Redesigning a minibinder for a UBN2_3 domain

The target is a UBN2_3 domain-containing protein from rosids.

Target sequence: MEPASFNAFALGNGCVKFNGLNYADWSEQIQFQLGVLELDLAIIMDNEPTITKTSSEADKTLYEAWERSNRLSLSLMKMSISDNVKPSMPKTNNAREFMRMIKEYSQSDITDKSVVGNL

Starting minibinder: MRRRRRDDWDDDDDDDDLDDLEELLALIDRAIFRLLNGDDSNGGGRDIIRFLVSFYFQFVDKF

The two are predicted to dock like this:
């Protein structure tokens, strides 16, 4: 009763995991998911909001929203990484930087990574 | 009156990861509920609901 196409349907239609090569599809789905969950603030903003002792309550609210967006979007992105590439993923606490580094990973020369057997 | 361990910051690293995952799961659950209750005829909402449900169960399965 459980054909392989059912499992692929559940994962392929509802969740795209980054496999090392599919950044375009992965990032498109990530951005869509973050928008629906209202967690895309840290991706949209160029920089982390600055806050000081004289910041207004509105500025503090913006910082808190950004910090939550940054923290939770990272969690979503990390859960959307295939197990076989997880060890190679970037170690950053910034969600926008994480996406950038995954894009760079997907564009890197795979030949360097696949030569291990000849060494 | 609290008898916490020692300092909160000693436990924060472990708690942060689990808290983040639980908070994310709660957000996904609420987003599904909102789309089902207030949904209109834009087809993107249904695709998002299917994704969120699938992701939710993948999450719970890893537990």
């Amino acid at each position: 009763m459980e054909p392989a196409s059912f499992n692929a349907f559940a994962l392929g239609n509802g969740c795209v995991k980054f496999n090392g090569l599919n950044y375009a599809d992965w990032s498109e789905q990530i951005q869509f998911q973050l928008g629906v969950l209202e967690l895309d603030l840290a991706i949209i903003m160029d920089n982390e909001p600055t806050i000081t002792k004289t910041s207004s309550e509105a500025d503090k609210t913006l910082y808190e929203a950004w910090e939550r967006s940054n923290r939770l979007s990272l969690s979503l992105m990390k859960m959307s990484i295939s197990d076989n590439v997880k060890p190679s993923m970037p170690k950053t606490n910034n969600a926008r930087e994480f996406m950038r580094m995954i894009k760079e990973y997907s564009q890197s020369d795979i030949t360097d990574k696949s030569v291990v057997g000849n060494l | 009156m609290r008898r916490r361990r020692r300092d909160d910051w000693d436990d924060d690293d472990d708690d942060d990861d689990l808290d983040d995952l639980e908070e994310l799961l709660a957000l996904i659950d609420r987003a599904i509920f909102r789309l089902l209750n207030g949904d209109d005829s834009n087809g993107g909402g249904r695709d998002i609901i299917r994704f969120l449900v699938s992701f939710y169960f993948q999450f719970v399965d890893k537990f």

All structures and binding effects here are computed estimates, and confirming them would take experiments.

The first variant changes the binder with L27->A and I48->M, one in each helix, and computed binding stays about level. Neither sequence settles into a reliable position on the target, so there are no contacts to compare. The starting design remains the incumbent, the best so far and the one each variant builds on.

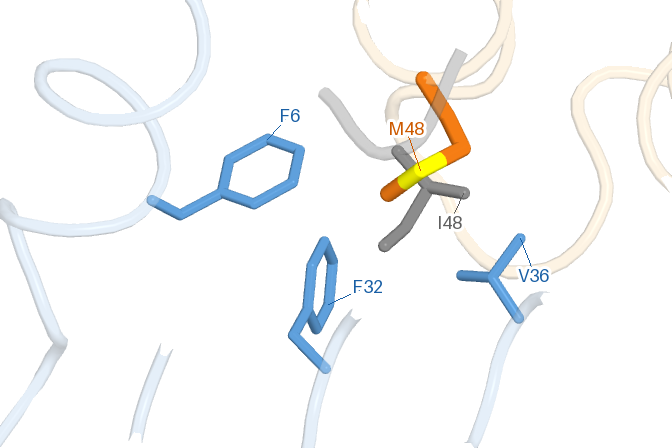
I48->M near target F6, F32 and V36, with the old side chain gray, the new one orange and target residues blue. Here and below, any dashes link polar atoms that lie close in one sampled model; the text goes by what most predictions agree on, which may be fewer bonds.

L27->A on its own also scores about even with the incumbent. Trimming this leucine leaves the binding mode just as uncertain, and the change is dropped.

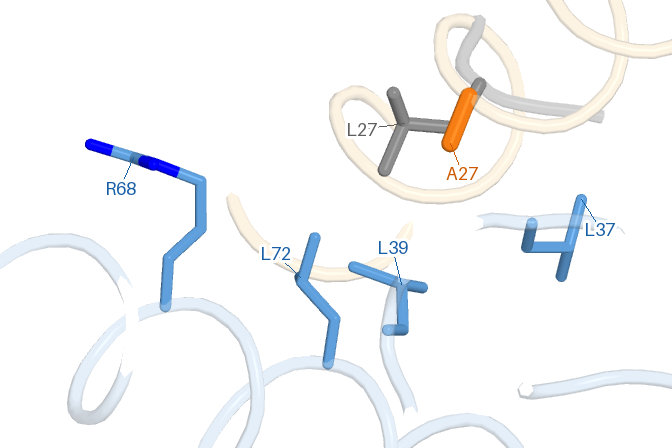
L27->A near target L37, L39, R68 and L72.

With E23->D, L24->A and I28->D, all in the first helix, computed binding goes down. There is still no dependable complex to explain why, though losing greasy side chains could cost a helix both internal packing and binding surface.

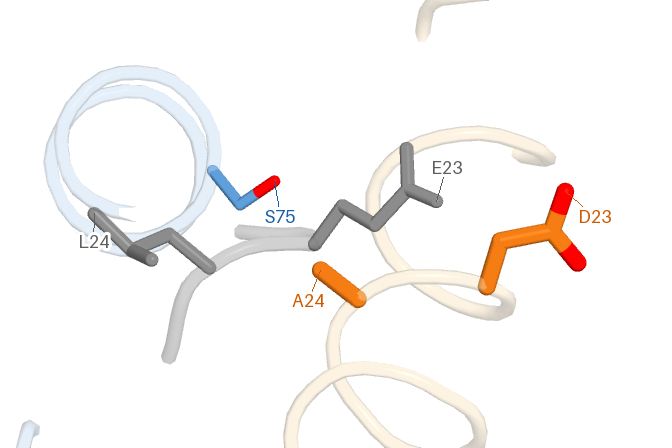
L24->A and E23->D near target S75, with the old binder laid onto the new pose.

Combining N42->S, F59->V and K62->N is predicted to strengthen binding greatly. A defined complex appears, with V59 and N62 of the second helix resting against target M79, while S42 sits in a loop without lasting contact. Smaller side chains may let the helix settle over the methionine, but no single change can take the credit. This becomes the incumbent.

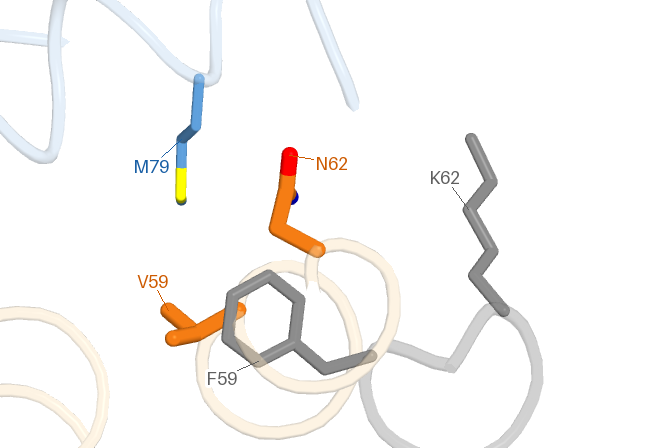
K62->N and F59->V near target M79, with the old binder laid onto the new pose.

E23->K, L24->Q and D47->N together score far below that design. In the incumbent, E23 forms salt bridges with target R68 and R71, both E23 and L24 lean on target L72, and D47 only grazes the target. The variant loses its defined placement, plausibly because lysine faces positive charges and glutamine replaces a hydrophobic contact.

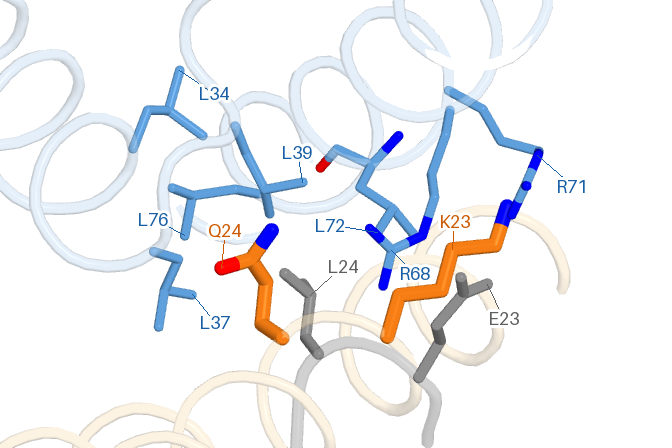
L24->Q and E23->K near target R68, R71, L72 and L76, with the variant laid onto the earlier pose.

Next come R5->Y and E23->W, which make the binder much less likely to bind, by the model. The complex again becomes uncertain. Binder R5 has no regular partner, so suspicion falls on putting a bulky, uncharged ring where glutamate pairs with the target's arginines.

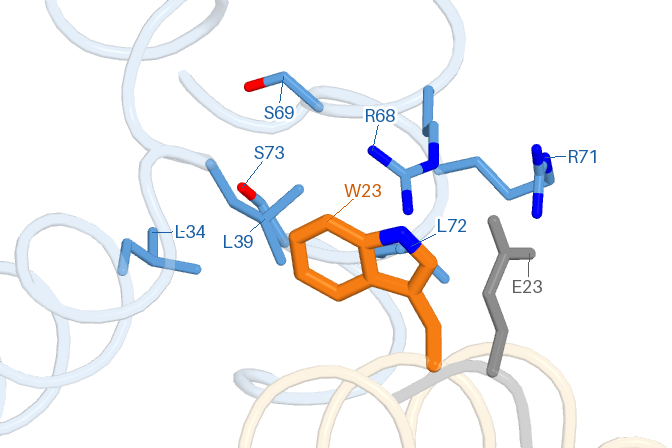
E23->W near target L39, R68, R71 and L72, with the variant laid onto the earlier pose.

R2->V, R5->K and F55->A are expected to hurt, and the model can no longer place the binder reliably. Both arginines lie in the N-terminal loop without stable contacts, whereas F55 nestles against target Q33, L37 and L76. Alanine cannot fill a phenyl ring's space, which is the likeliest explanation.

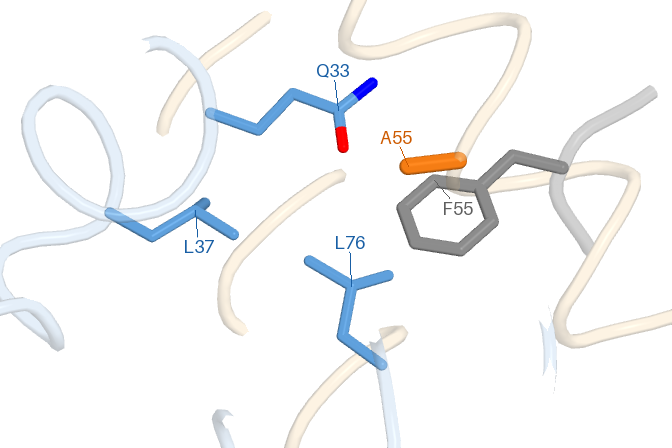
F55->A near target Q33, L37 and L76.

Computed binding goes down with R2->I, L21->Y and F51->L. Position 2 stays unengaged, Y21 presses on target S75 and M79 where leucine only brushed them, and binder Q58 gains a hydrogen bond to target S80. But F51 covered target F32, Q33 and V36, while L51 reaches only F32, and binder L27 loses target L37. The lost packing seems to outweigh the gains.

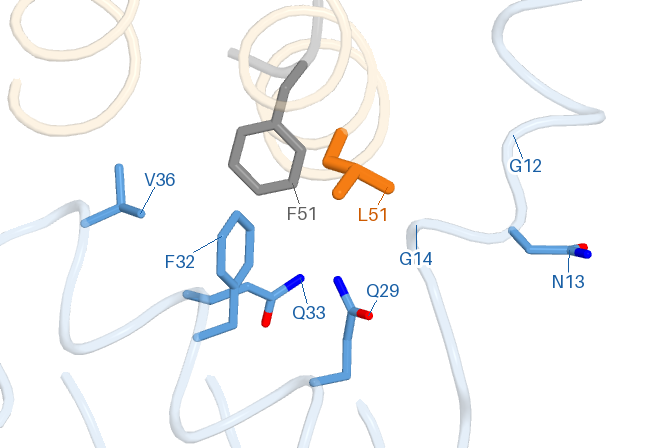
F51->L near target F32, Q33 and V36.

A variant carrying I28->A, G44->I and N62->L scores far below the incumbent and has no well-defined complex. It shrinks the isoleucine that touches target L37, replaces the asparagine on target M79, and puts a branched side chain at a glycine with no consistent contact. Any of these could be responsible.

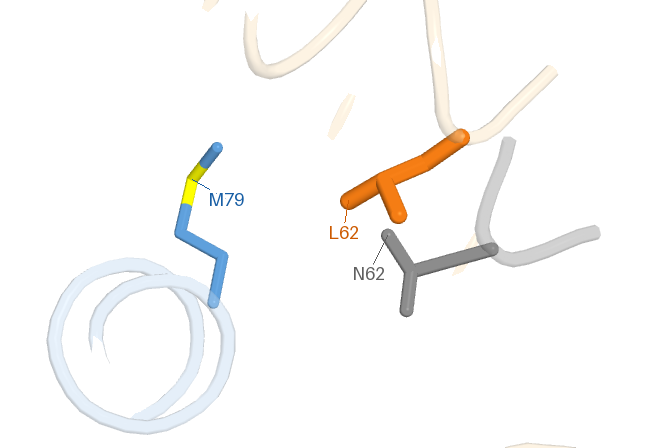
N62->L beside target M79.

R4->M, D47->S and L52->T are predicted to weaken binding sharply, and the binder's placement becomes unclear. R4 has no settled partner and D47 only skims target P3 and N7, but L52 lies against target V36. Threonine is smaller, more polar and less comfortable in a helix, so it may undermine that patch.

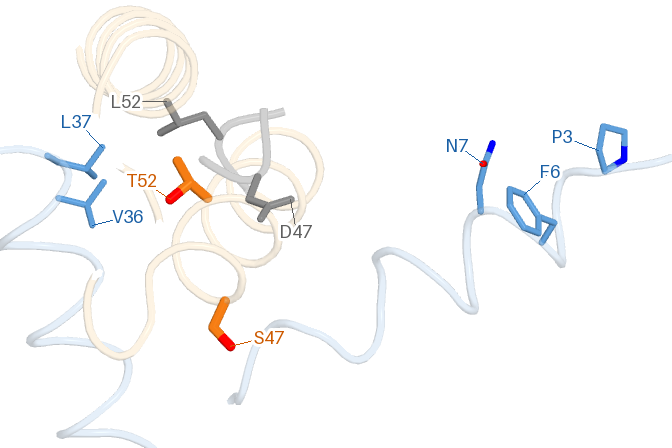
L52->T and D47->S near target P3, N7, V36 and L37.

The single change E23->D is expected to hurt. Aspartate keeps the salt bridge to target R71 and the contact with L72, but loses R68. The binder also shifts, taking its L27 and F55 off target L37. Charge alone is apparently not enough: glutamate's extra carbon seems necessary to reach both arginines.

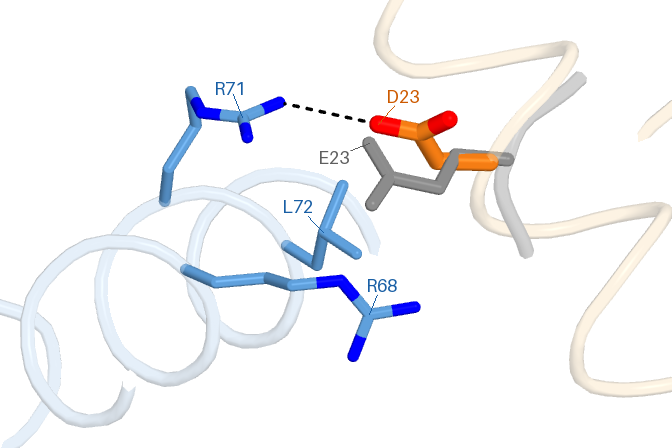
E23->D near target R68, R71 and L72.

With D20->N, computed binding goes up. The aspartate sat against target R71 and L72, forming a salt bridge with the arginine. Asparagine keeps that packing, hydrogen bonds to both R71 and target S75, and also rests on the serine. An amide can donate as well as accept hydrogen bonds, which may suit this spot better than a charge. This is the new incumbent.

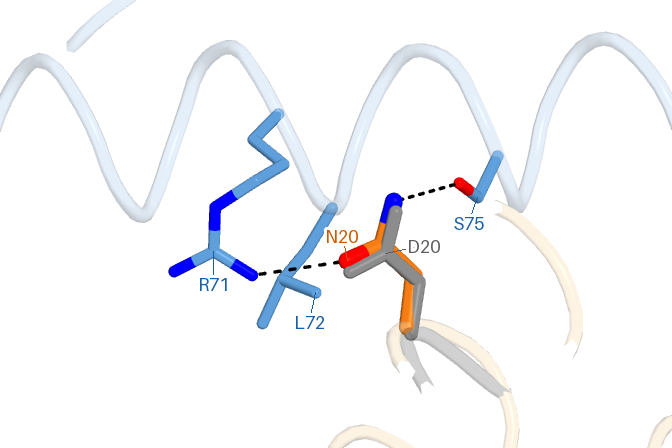
D20->N near target R71, L72 and S75.

D8->E, L27->A and Q58->N score below it. Position 8 remains unengaged, and A27 merely grazes target L39 and R68, where leucine fitted snugly. N58 keeps target C15 and finds the backbone of G14, but gives up glutamine's contact with M79 and hydrogen bond to Q33. A new salt bridge from binder R34 to target E38 apparently cannot make up for the shortened side chains.

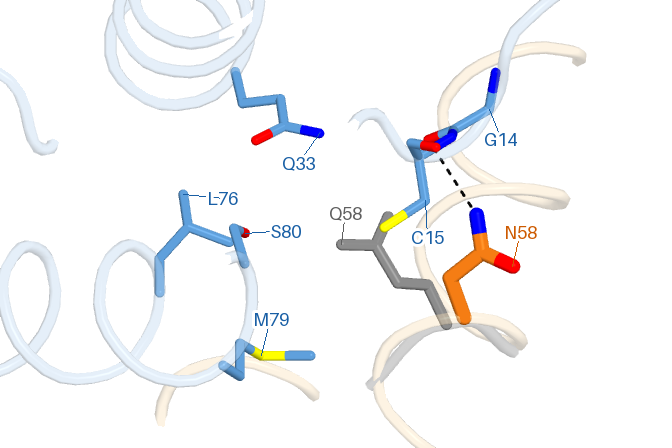
Q58->N near target G14, C15, Q33 and M79.

The binder is far less likely to bind, by the model, after R4->S, N20->L and D47->G, and it has no reliable docked position. Leucine cannot make N20's hydrogen bonds to target R71 and S75. R4 and D47 contribute little direct contact, though glycine may also loosen the second helix.

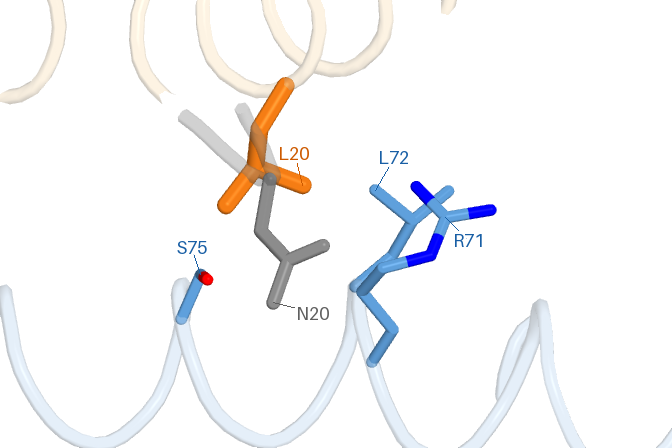
N20->L near target R71, L72 and S75.

W9->E leaves computed binding essentially unchanged. Neither side chain holds onto the target from this loop position, which fits the indifference to such a drastic swap. The incumbent stays.

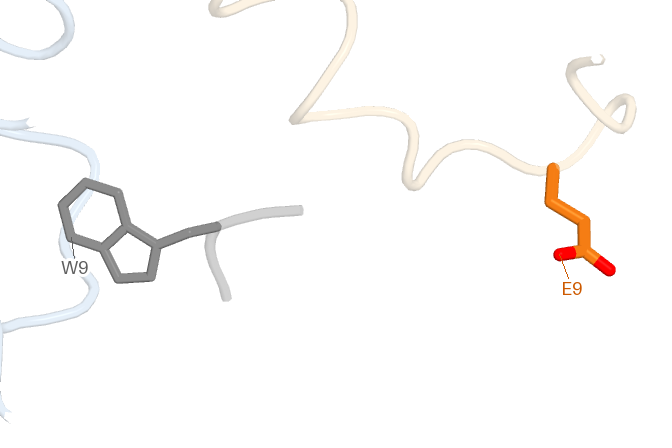
W9->E with the old binder laid onto the new pose and no target residue close enough to draw.

Pairing N20->Q with N62->V is predicted to weaken binding greatly, leaving the complex ill-defined. Glutamine keeps the amide but may carry it past target R71 and S75, while valine alters the contact with target M79. The two effects cannot be separated.

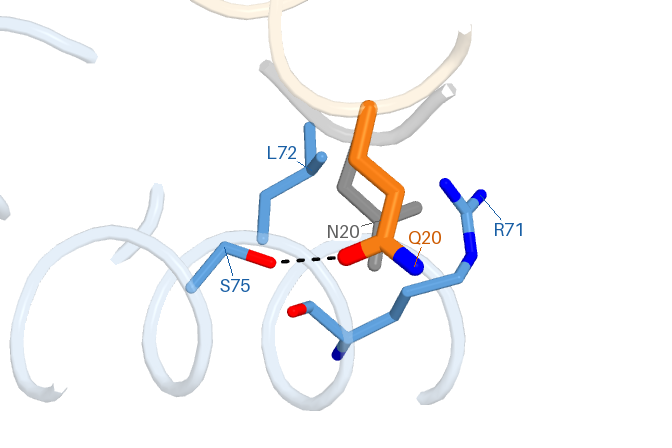
N20->Q near target R71, L72 and S75.

E23->Q and L52->F score far below the incumbent. Q23 still touches target L72, but a hydrogen bond to R71 replaces the salt bridges. F52 spreads from target V36 onto Q33 and L37, and the binder shifts. Despite fresh contacts from binder L24, I48 and F51, the F51 ring leaves target F32, and F55 leaves Q33 and L37. Lost charge pairing and crowding by the new ring are both plausible causes.

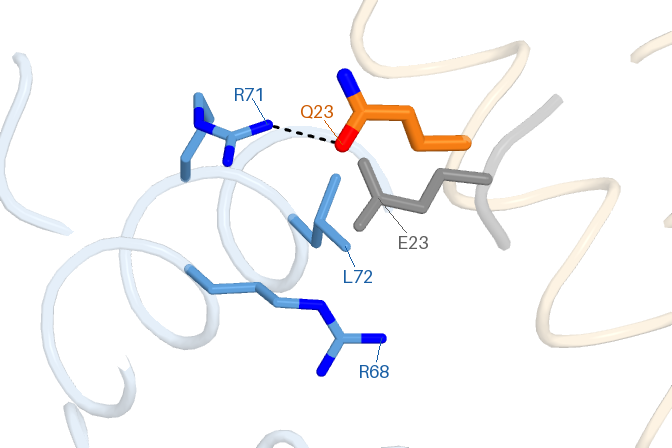
E23->Q near target R68, R71 and L72.

I48->M with S54->R is expected to help. Methionine settles onto target V36, which isoleucine hardly reached, although binder L52 loses that contact. Serine had no lasting partner, whereas arginine hydrogen bonds to the backbone of target L11. Extra reach may benefit both positions, and both changes pass into the new incumbent.

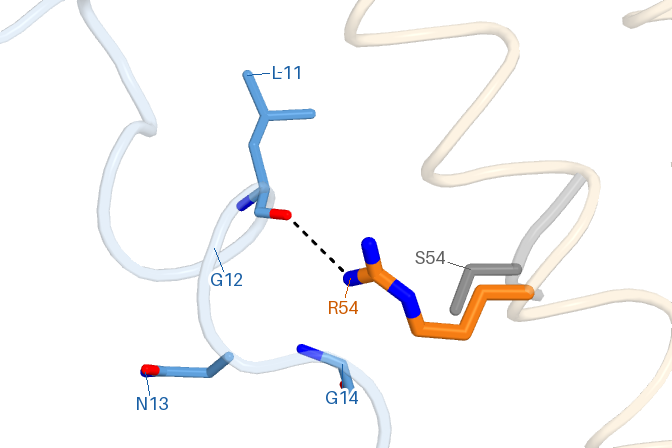
S54->R near target L11, G12, N13 and G14.

W9->Q and G45->T together are predicted to strengthen binding. In the incumbent's model, W9 now lies against target K78, I81, K86, M89 and F98, with a backbone hydrogen bond to K91, while Q9 only brushes K91. Position 45 makes no consistent contact either way, and binder R54 gains a hydrogen bond to the backbone of target A10. The contacts do not readily explain the gain, but both changes are kept.

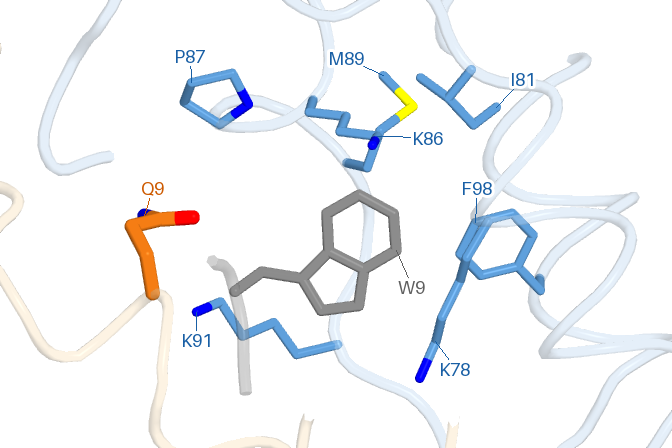
W9->Q near target K78, I81, K86, M89, K91 and F98.

That variant is the best overall, with a confidently modelled interface and computed binding far above the start.

Final sequence: MRRRRRDDQDDDDDDDDLDNLEELLALIDRAIFRLLNGDDSSGGTRDMIRFLVRFYFQVVDNF

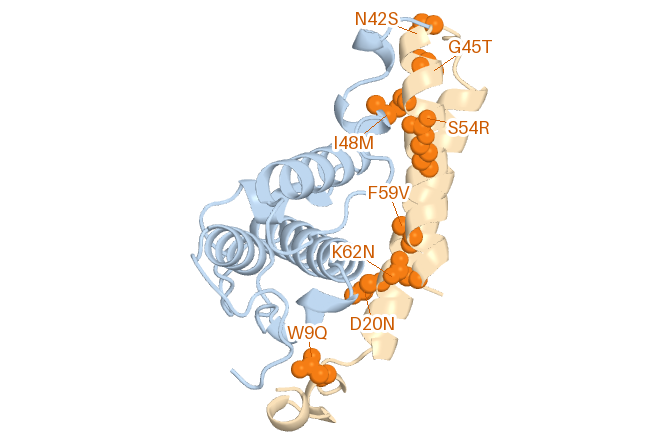
The final complex, with the target pale blue, the binder pale orange and side chains that differ from the start as orange spheres.

The predictions favor a binder whose two helices cover a hydrophobic patch and make well-fitted polar contacts around it. On the first helix, that means glutamate at 23 to span target R68 and R71, and asparagine at 20 for target R71 and S75. Binder L21, L24, L27 and I28 supply hydrophobic bulk across target L37, L39, L72, L76 and M79.

On the second helix, the model favors phenylalanines at 51 and 55 against target F32, Q33, L37 and L76, with M48 and L52 on target V36. Long polar side chains fit at 54 and 58, where arginine reaches the target's A10 backbone and glutamine its Q33. Compact V59 and N62 sit on target M79.

The predictions argue against shortening, neutralizing or reversing the charge at binder position 23, putting a larger residue at 20, making 62 hydrophobic, or shrinking the hydrophobic side chains at the interface. Only the shortening at 23 was tested alone against a defined complex, so the other cautions are less certain.